The target is ferrous iron transport protein A from Campylobacter.

Target sequence, whose residues are cited without a prefix: MTLDLLENGQMAKILNFNVTERLLERFFSLGLSKFKTIKKIESSLGSSTILIECNRMCLMLRYDEAKSIEVERI

Starting antibody Fv, with heavy (H:) and light (L:) chains each numbered sequentially: VH: QVQLVQSGAEVKKPGASVKVSCKAFGYNFRFSLIHWVRQAPGQGLEWVGWIDANDGDTNYAQKFQGRVTMTRDTSISTAYMELSRLRSDDTAVYYCARLPTKNPDGDIWGQGTMVTVSS VL: DIQMTQSPSSVSASVGDRVTIACRASESISKNLNWYQQRPGKAPQLLIYAASKLASGVPSRFSGSGSGTDFTLTINSLQPEDFATYYCQQDYSLNFTFGGGTKLEIK

Structure prediction before any mutation:
């Protein structure tokens, strides 16, 4: 499944990325790498952005960014 | 051109330690996991562990827990694997590699470092 | 750890033959399965990632299939440069594991 499909409060492990090299570098710089555990916190009205927690930090992702991240629910 | 270049061959006695280096060229080292994979003569590939070059987080195969330490120095784009309390069955070629993380993706392997453990 | 079982452990074949190599995971790994080729004295090289996707520069005679626990690598019309050892590898879990390898030898 992709990260955008998580429900609020669900935890998941990052399995893979469907991204360009440039976007992968951005995700790594934010602490989002393969096998990191993330938690879906909430999404904006209209689901344009998704708030997640990773490495005890909150990150805001656009919907298209979240769709590019393959995850497995824990 | 993208490559991983490893330190040279090592000959060690049982009980010693070895530290192998792996220097990255041609890509942004910080934004990768660096894997270590070994291969004993005539044998298959064995995964040792990985290090996240960005934050230094590590994950080791259970077999190597307590004997392996992986580190990196981002200022020189270099990863290290140290294996302690060496024994003869640690004799192998040790590879560093960047393995697939995204779609599409590829791999990059170092040339390998032969570590020979003999009395 | 997820155990990866390859079969056969070795195979003898002729140029032009079709060869199929199997890899079985001890639990479901989705499509998180890579195939590598290792020629003698060389580092391994990626052939297939995500079970079925060809790595850049890999000839179309190579194909991968499967999901879950059962995976195959197929080589159509074997060429002289294809005589090597082939490894499957799962990247589903934190602890990566390789299959035991399949040595493809010239008959």
């Amino acid at each position: 499944m992709t990260l955008d499909l998580l429900e609020n409060g669900q935890m998941a492990k990052i399995l893979n990325f469907n991204v360009t090299e440039r976007l992968l570098e951005r995700f790594f710089s934010l602490g989002l790498s393969k096998f990191k555990t993330i938690k879906k916190i909430e999404s904006s009205l209209g689901s344009s952005t998704i708030l997640i927690e990773c490495n005890r930090m909150c990150l805001m992702l656009r919907y298209d960014e979240a769709k590019s991240i393959e995850v497995e629910r824990i | 051109q993208v490559q991983l270049v490893q330190s040279g061959a090592e000959v060690k006695k049982p009980g010693a330690s070895v530290k192998v280096s792996c220097k990255a060229f041609g890509y942004n080292f910080r934004f990768s996991l660096i894997h270590w994979v070994r291969q004993a003569p005539g044998q298959g590939l064995e995964w040792v562990g990985w290090i996240d070059a960005n934050d230094g987080d590590t994950n080791y195969a259970q077999k190597f827990q307590g004997r392996v330490t992986m580190t990196r120095d981002t200022s020189i784009s270099t990863a290290y694997m140290e294996l302690s309390r060496l024994r003869s069955d640690d004799t192998a070629v040790y590879y560093c590699a960047r393995l697939p993380t995204k779609n599409p993706d590829g791999d990059i392997w170092g040339q390998g470092t032969m570590v020979t453990v003999s009395s | 750890d997820i155990q990866m079982t390859q079969s056969p452990s070795s195979v003898s074949a002729s140029v032009g033959d079709r060869v199929t190599i199997a890899c079985r995971a001890s639990e479901s790994i989705s499509k998180n399965l890579n195939w590598y080729q290792q020629r003698p004295g060389k580092a391994p090289q990626l052939l297939i990632y995500a079970a079925s996707k060809l790595a850049s520069g890999v000839p179309s005679r190579f194909s991968g299939s499967g999901s879950g626990t059962d995976f195959t690598l197929t080589i159509n019309s074997l060429q002289p440069e294809d005589f090597a050892t082939y490894y499957c590898q799962q990247d589903y879990s934190l602890n990566f594991t390789f299959g035991g390898g399949t040595k493809l030898e010239i008959k």

All structures and effects described here are computed predictions, and none has been confirmed by experiment.

## Mutant 1: H:28

With H:N28→R, predicted binding to the target stays about where it was. In CDR-H1, the asparagine rests against the helical residue E25. Arginine keeps that contact and adds a salt bridge, while H:N103 loses a hydrogen bond to N16. The new charge pair may barely repay the cost of shedding water. The starting design remains the parent sequence.

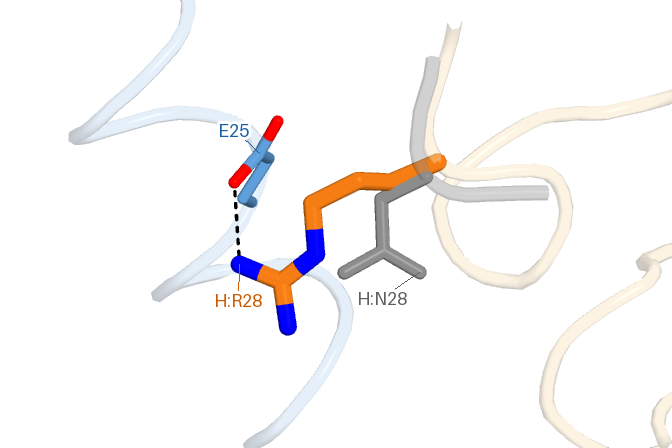
H:N28→R beside E25, with the old side chain in gray, the new one in orange and target residues in blue. Throughout, dashed lines are the polar contacts of just the one model drawn; the description keeps to bonds found in a majority of the models.

## Mutant 2: H:31

The affinity of the H:F31→Q mutant is estimated to be far lower than that of the parent sequence. The CDR-H1 phenylalanine lies across E25, F28 and S29 on a target helix, whereas the glutamine mutant cannot be placed reliably. A flexible, polar amide is probably a poor substitute for that broad ring. H:F31 stays.

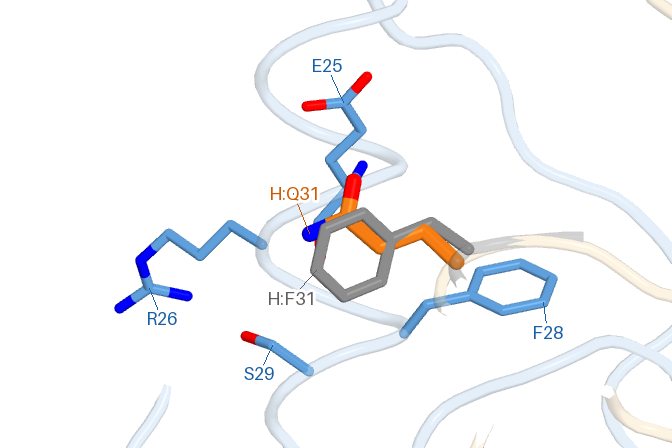
H:F31→Q, laid onto the parent's pose, near E25, R26, F28 and S29.

## Mutant 3: L:94

Set against the parent sequence, the L:L94→V mutant is predicted to bind better. Both side chains touch F35 from CDR-L3. Nearby, L:F96 gains contact with K34 and L:D91 trades its salt bridge to K34 for a backbone hydrogen bond, while H:N103 loses its bond to N16. The smaller valine may let the loop settle differently against the target strand. This mutant becomes the parent sequence.

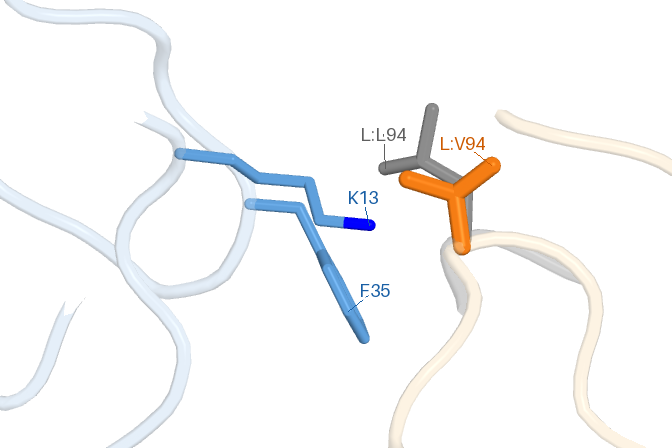
L:L94→V with K13 and F35.

## Mutant 4: H:31

Modelled binding with H:F31→Y worsens. Tyrosine covers E25, F28 and S29 just as phenylalanine does, and L:D91 reverts from its backbone hydrogen bond to the salt bridge with K34. The added hydroxyl finds no evident partner, but the local contacts do not explain the loss. The mutation is set aside.

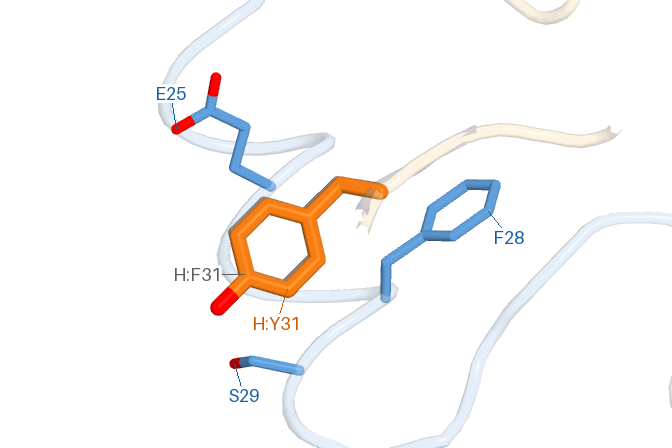
H:F31→Y against E25, F28 and S29.

## Mutant 5: H:34, H:101, L:94 and L:96

The mutant combining H:I34→L, H:T101→Q, L:V94→P and L:F96→L is expected to bind more strongly. In CDR-H3, the threonine's backbone hydrogen bond with F17 gives way to glutamine contacts with L24 and F28, plausibly through longer reach. L:P94 and L:L96 both stay against F35, although L:96 leaves K34. H:34 has no steady contact before or after.

Elsewhere, H:L33 now meets F28 and F35, and L:N32 bonds to the backbone of L15. Fuller coverage of nonpolar surface may outweigh the loss of the H:D52 salt bridge to K36 and the L:D91 backbone bond to K34. No single mutation can be credited, and all four enter the parent sequence.

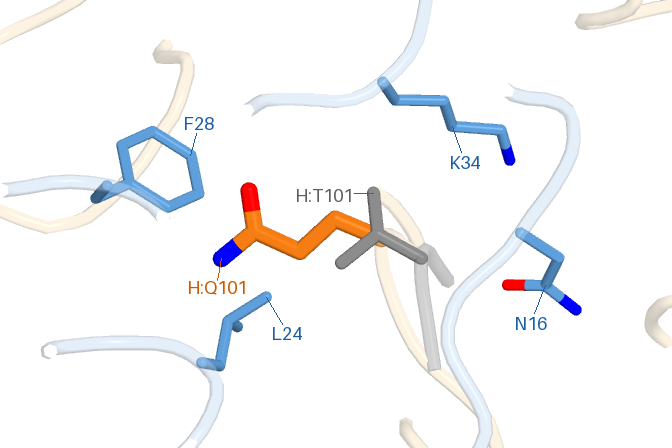
H:T101→Q among N16, L24, F28 and K34.

## Mutant 6: H:101, H:104 and L:30

When it comes to H:Q101→S, H:P104→L and L:S30→I together, predicted binding gets far worse. Serine only grazes L24, where glutamine covers both L24 and F28. Leucine at H:104 reaches L24 in place of proline's faint contact with V19, and L:30 loses its marginal touch on L15 and E72. H:L33 also leaves F28, H:K102 leaves F17, and the salt bridge from H:R98 to E21 breaks. Uncovering the target's aromatic rings is a likely part of the cost. The parent sequence is kept.

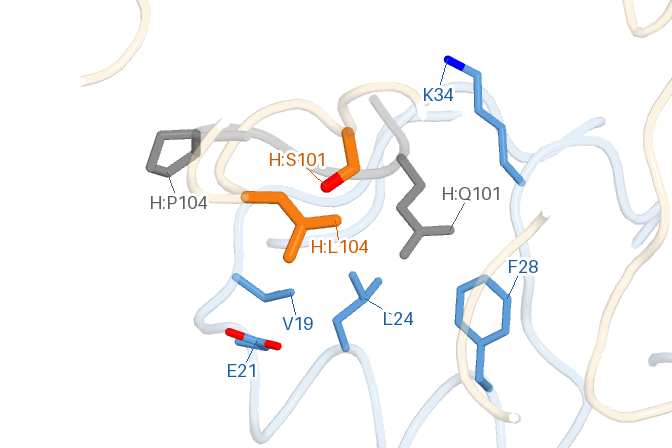
H:Q101→S and H:P104→L with V19, E21, L24, F28 and K34.

## Mutant 7: H:32

The affinity of the H:S32→H mutant is estimated to be close to that of the parent sequence. The CDR-H1 serine merely brushes F28. Histidine forms a hydrogen bond to E21, and H:K102 gains a backbone bond to N16, but H:R98 loses its salt bridge with E21. The glutamate appears to exchange one partner for another, and the mutation is not retained.

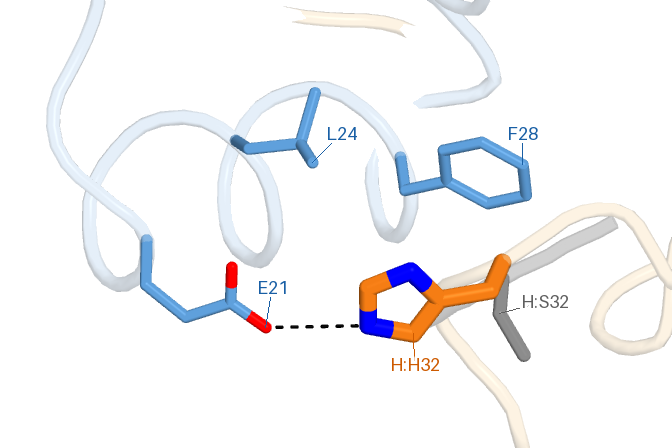
H:S32→H near E21, L24 and F28.

## Mutant 8: H:102

Compared with the parent sequence, the H:K102→I mutant is computed to bind less well. This CDR-H3 lysine runs along F17, V19, T20, E21 and L24 and pairs its charge with E21. Isoleucine keeps only L24. The H:R98 salt bridge also goes, as do the contacts of H:F31 with S29 and H:L33 with F28. The site seems to suit a long aliphatic stem with a positive tip, so lysine stays.

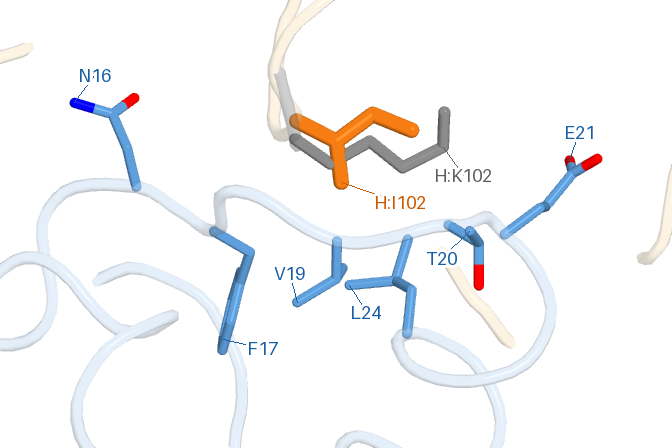
H:K102→I with N16, F17, V19, T20, E21 and L24.

## Mutant 9: H:100

Predicted binding with H:P100→D worsens sharply. Proline makes a backbone hydrogen bond to K34, while aspartate holds no steady contact. H:Q101 also parts from L24, H:L33 from F28 and H:R98 from E21, and new contacts with N16 and K13 do not compensate. The spread of losses suggests that a carboxylate here disturbs the seating of CDR-H3. The parent sequence is unchanged.

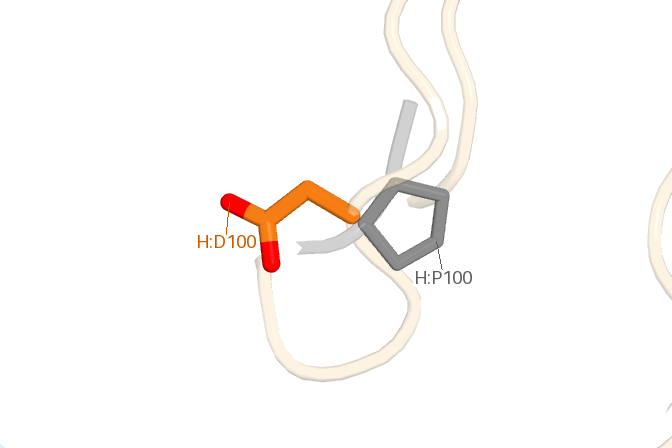
H:P100→D, with no target residue close enough to be drawn.

## Mutant 10: H:30, H:33 and H:100

The mutant carrying H:R30→K, H:L33→R and H:P100→A is expected to bind about as strongly as the parent sequence. H:30 loses a glancing contact with F28. H:33 exchanges nonpolar contacts with F28 and F35 for hydrogen bonds to S33 and the backbone of K34, while alanine drops the proline's bond to K34. Other losses include the salt bridge from H:K102 to E21, a glutamate now close to the like-charged H:D105. The new hydrogen bonds may offset these costs. Proline is evidently dispensable in this combination, but none of the mutations is kept.

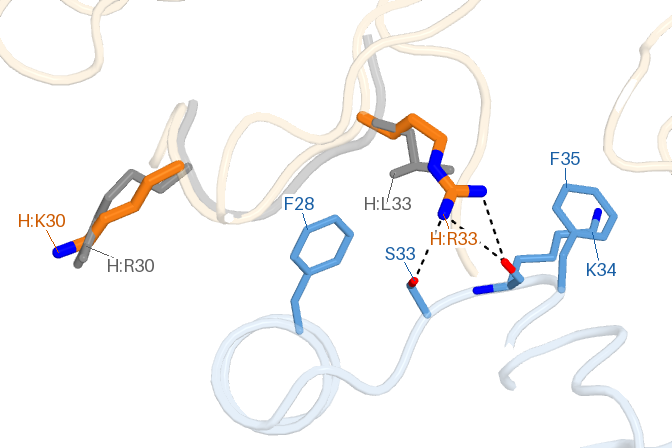
H:L33→R and H:R30→K with F28, S33, K34 and F35.

## Mutant 11: H:102, L:30, L:93 and L:94

With H:K102→L, L:S30→N, L:S93→Y and L:P94→V, modelled binding gets much worse. Leucine, like isoleucine, retains only L24, and E21 loses its salt bridges to both H:102 and H:R98. H:N103 also loses a backbone bond with V19. Light-chain contacts change little: L:N30 is disengaged, L:Y93 skims K13 and F35, and L:V94 still meets F35. Removal of the lysine is a plausible contributor, though it is not isolated here. The parent sequence stands.

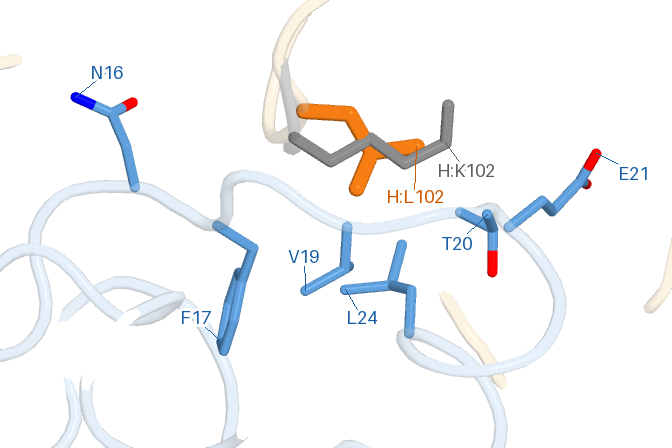
H:K102→L with N16, F17, V19, T20, E21 and L24.

## Mutant 12: L:93

The estimated affinity of the L:S93→T mutant is close to that of the parent sequence. Either side chain makes only glancing contact with F35, so the extra methyl group at this edge of CDR-L3 probably buries little surface. Serine is retained.

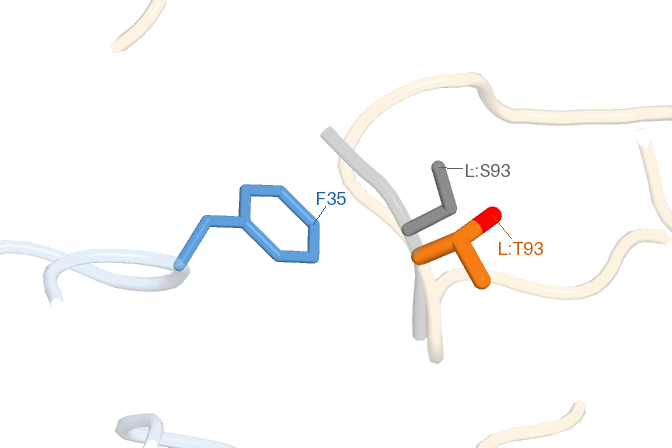
L:S93→T beside F35.

## Mutant 13: H:31, H:103 and L:32

Weighed against the parent sequence, the mutant with H:F31→Y, H:N103→A and L:N32→Y is predicted to bind better. In CDR-L1, the asparagine's hydrogen bond to the L15 backbone is replaced by a ring lying on L15 and a hydrogen bond to E70. L:K31 gains a salt bridge with E70, H:D52 regains one with K36, and L:P94 reaches K13, although H:L33 leaves F28.

Alanine at H:103 keeps the backbone bond with F17 but gives up N18 and V19. H:Y31 touches the same residues as phenylalanine. Since that mutation was unfavorable alone in an earlier background, the gain more plausibly comes from the others, perhaps through tyrosine's fit to adjacent nonpolar and acidic side chains at L15 and E70. All three pass into the parent sequence.

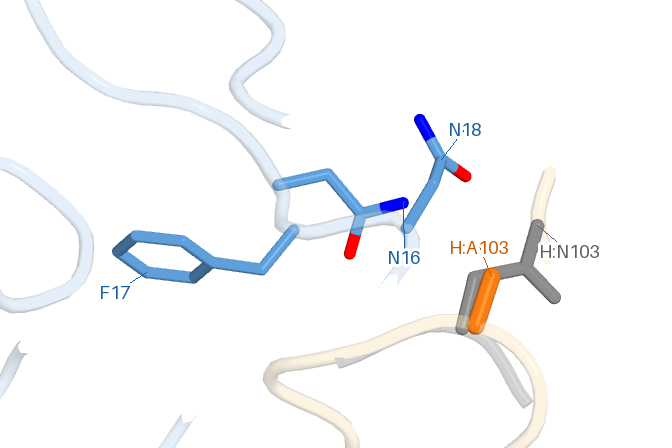
H:N103→A alongside N16, F17 and N18.

## Mutant 14: H:103, L:93 and L:94

Computed binding with H:A103→D, L:S93→Y and L:P94→I worsens. Aspartate preserves the backbone bond with F17 and adds contact with N18, but its charge finds no partner. Tyrosine at L:93 remains as peripheral as serine. Isoleucine holds F35 but loses the proline's contact with K13, and the H:D52 salt bridge to K36 disappears. The cost cannot be assigned to one mutation, and the parent sequence is kept.

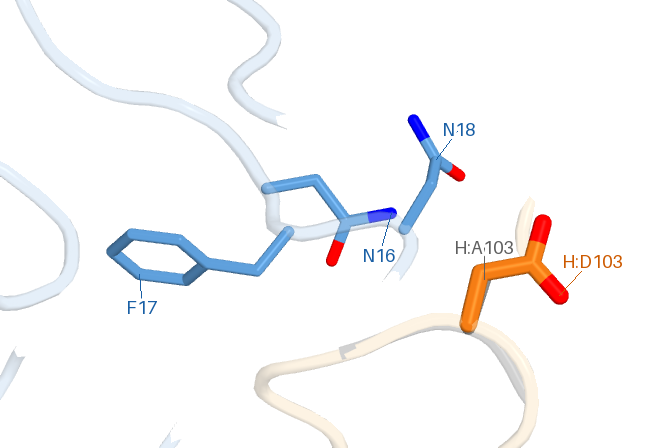
H:A103→D alongside N16, F17 and N18.

## Mutant 15: H:31, H:102, H:103 and L:31

The mutant combining H:Y31→F, H:K102→P, H:A103→N and L:K31→S is expected to bind less strongly. Contacts at H:31 are unchanged. Proline at H:102 touches F17, L24, F28 and K34 but cannot pair with E21. Around it, H:100 and H:103 lose their backbone bonds and H:Q101 leaves L24 and F28, which suggests a reshaped loop. Serine at L:31 also forfeits the salt bridge with E70. None of these mutations is carried forward.

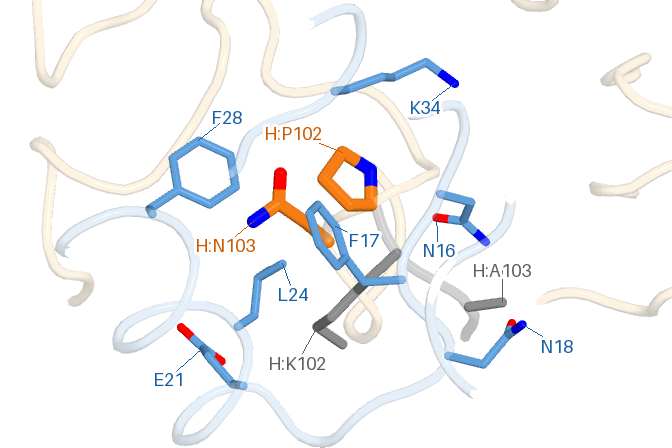
H:K102→P and H:A103→N with N16, F17, N18, E21, L24, F28 and K34.

## Mutant 16: H:31, H:54, H:100 and L:32

With H:Y31→W, H:N54→D, H:P100→L and L:Y32→F, predicted binding gets far worse. The whole pose shifts. Tryptophan leaves E25 and F28 to lie against S29, L30, G31, N55 and M57. In CDR-H2, H:54 trades its hydrogen bond to the F28 backbone for contact with N55, and H:D55 and H:D57 lose their salt bridges with K36. H:L100 meets F28 instead of bonding to K34, while L:F32 abandons L15 and E70 for N16. Added bulk and lost hydrogen-bond donors may together displace the antibody. The parent sequence stays.

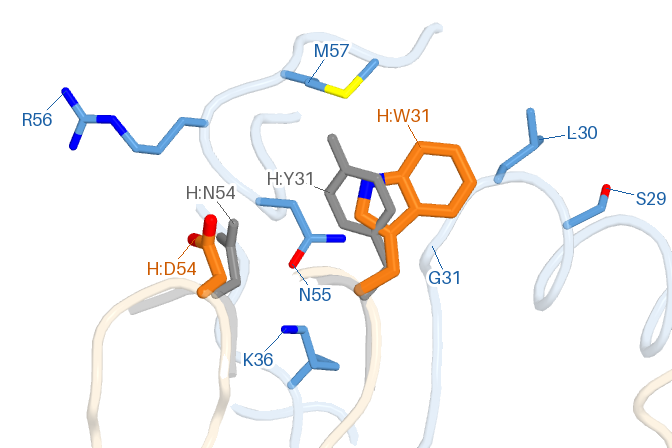
H:Y31→W and H:N54→D, with the old binder laid onto the new pose, near S29, L30, G31, K36, N55, R56 and M57.

## The resulting design

Mutant 13 ranks best overall and is predicted to bind far better than the starting design, with a confidently modelled interface. It differs from the start by H:F31→Y, H:I34→L, H:T101→Q, H:N103→A, L:N32→Y, L:L94→P and L:F96→L.

Final sequence: VH: QVQLVQSGAEVKKPGASVKVSCKAFGYNFRYSLLHWVRQAPGQGLEWVGWIDANDGDTNYAQKFQGRVTMTRDTSISTAYMELSRLRSDDTAVYYCARLPQKAPDGDIWGQGTMVTVSS VL: DIQMTQSPSSVSASVGDRVTIACRASESISKYLNWYQQRPGKAPQLLIYAASKLASGVPSRFSGSGSGTDFTLTINSLQPEDFATYYCQQDYSPNLTFGGGTKLEIK

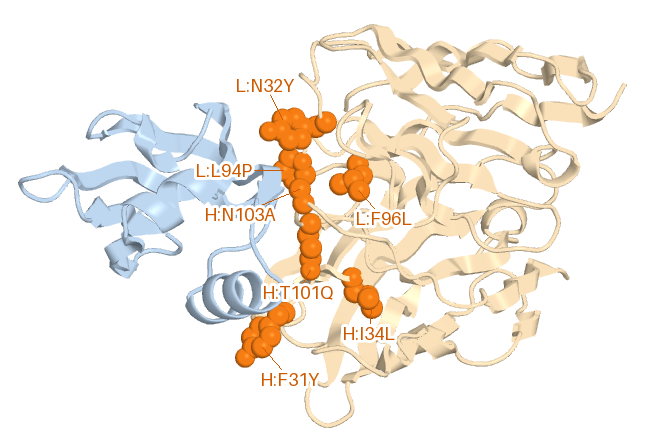
The final complex, with the target in pale blue, the binder in pale orange and side chains that differ from the start as orange spheres.

The predictions favor a binder that covers the target's nonpolar side chains and pairs with the charges around them. The helix bearing L24 and F28 suits an aromatic ring at H:31, where phenylalanine beats tyrosine in the only direct comparison, and a side chain with glutamine's reach at H:101. Lysine is preferred at H:102, where it lies along F17 and L24 and joins H:R98 at E21. Beside it, H:P100 and H:A103 bond through the backbone.

F35 is met by the nonpolar H:L33, H:W50, L:P94 and L:L96, K36 by the aspartates at H:52, H:55 and H:57, and K34 by L:D91. Tyrosines at L:32 and L:92 cover L15, with L:K31 opposite E70. Many of these choices rest on combined mutations or on modelled contacts alone.

The predictions argue against glutamine at H:31, aspartate at H:100, uncharged replacements at H:102 and combinations that pull CDR-H2 away from its partners. Extra polar contacts from H:28 or H:32 bring no clear predicted gain.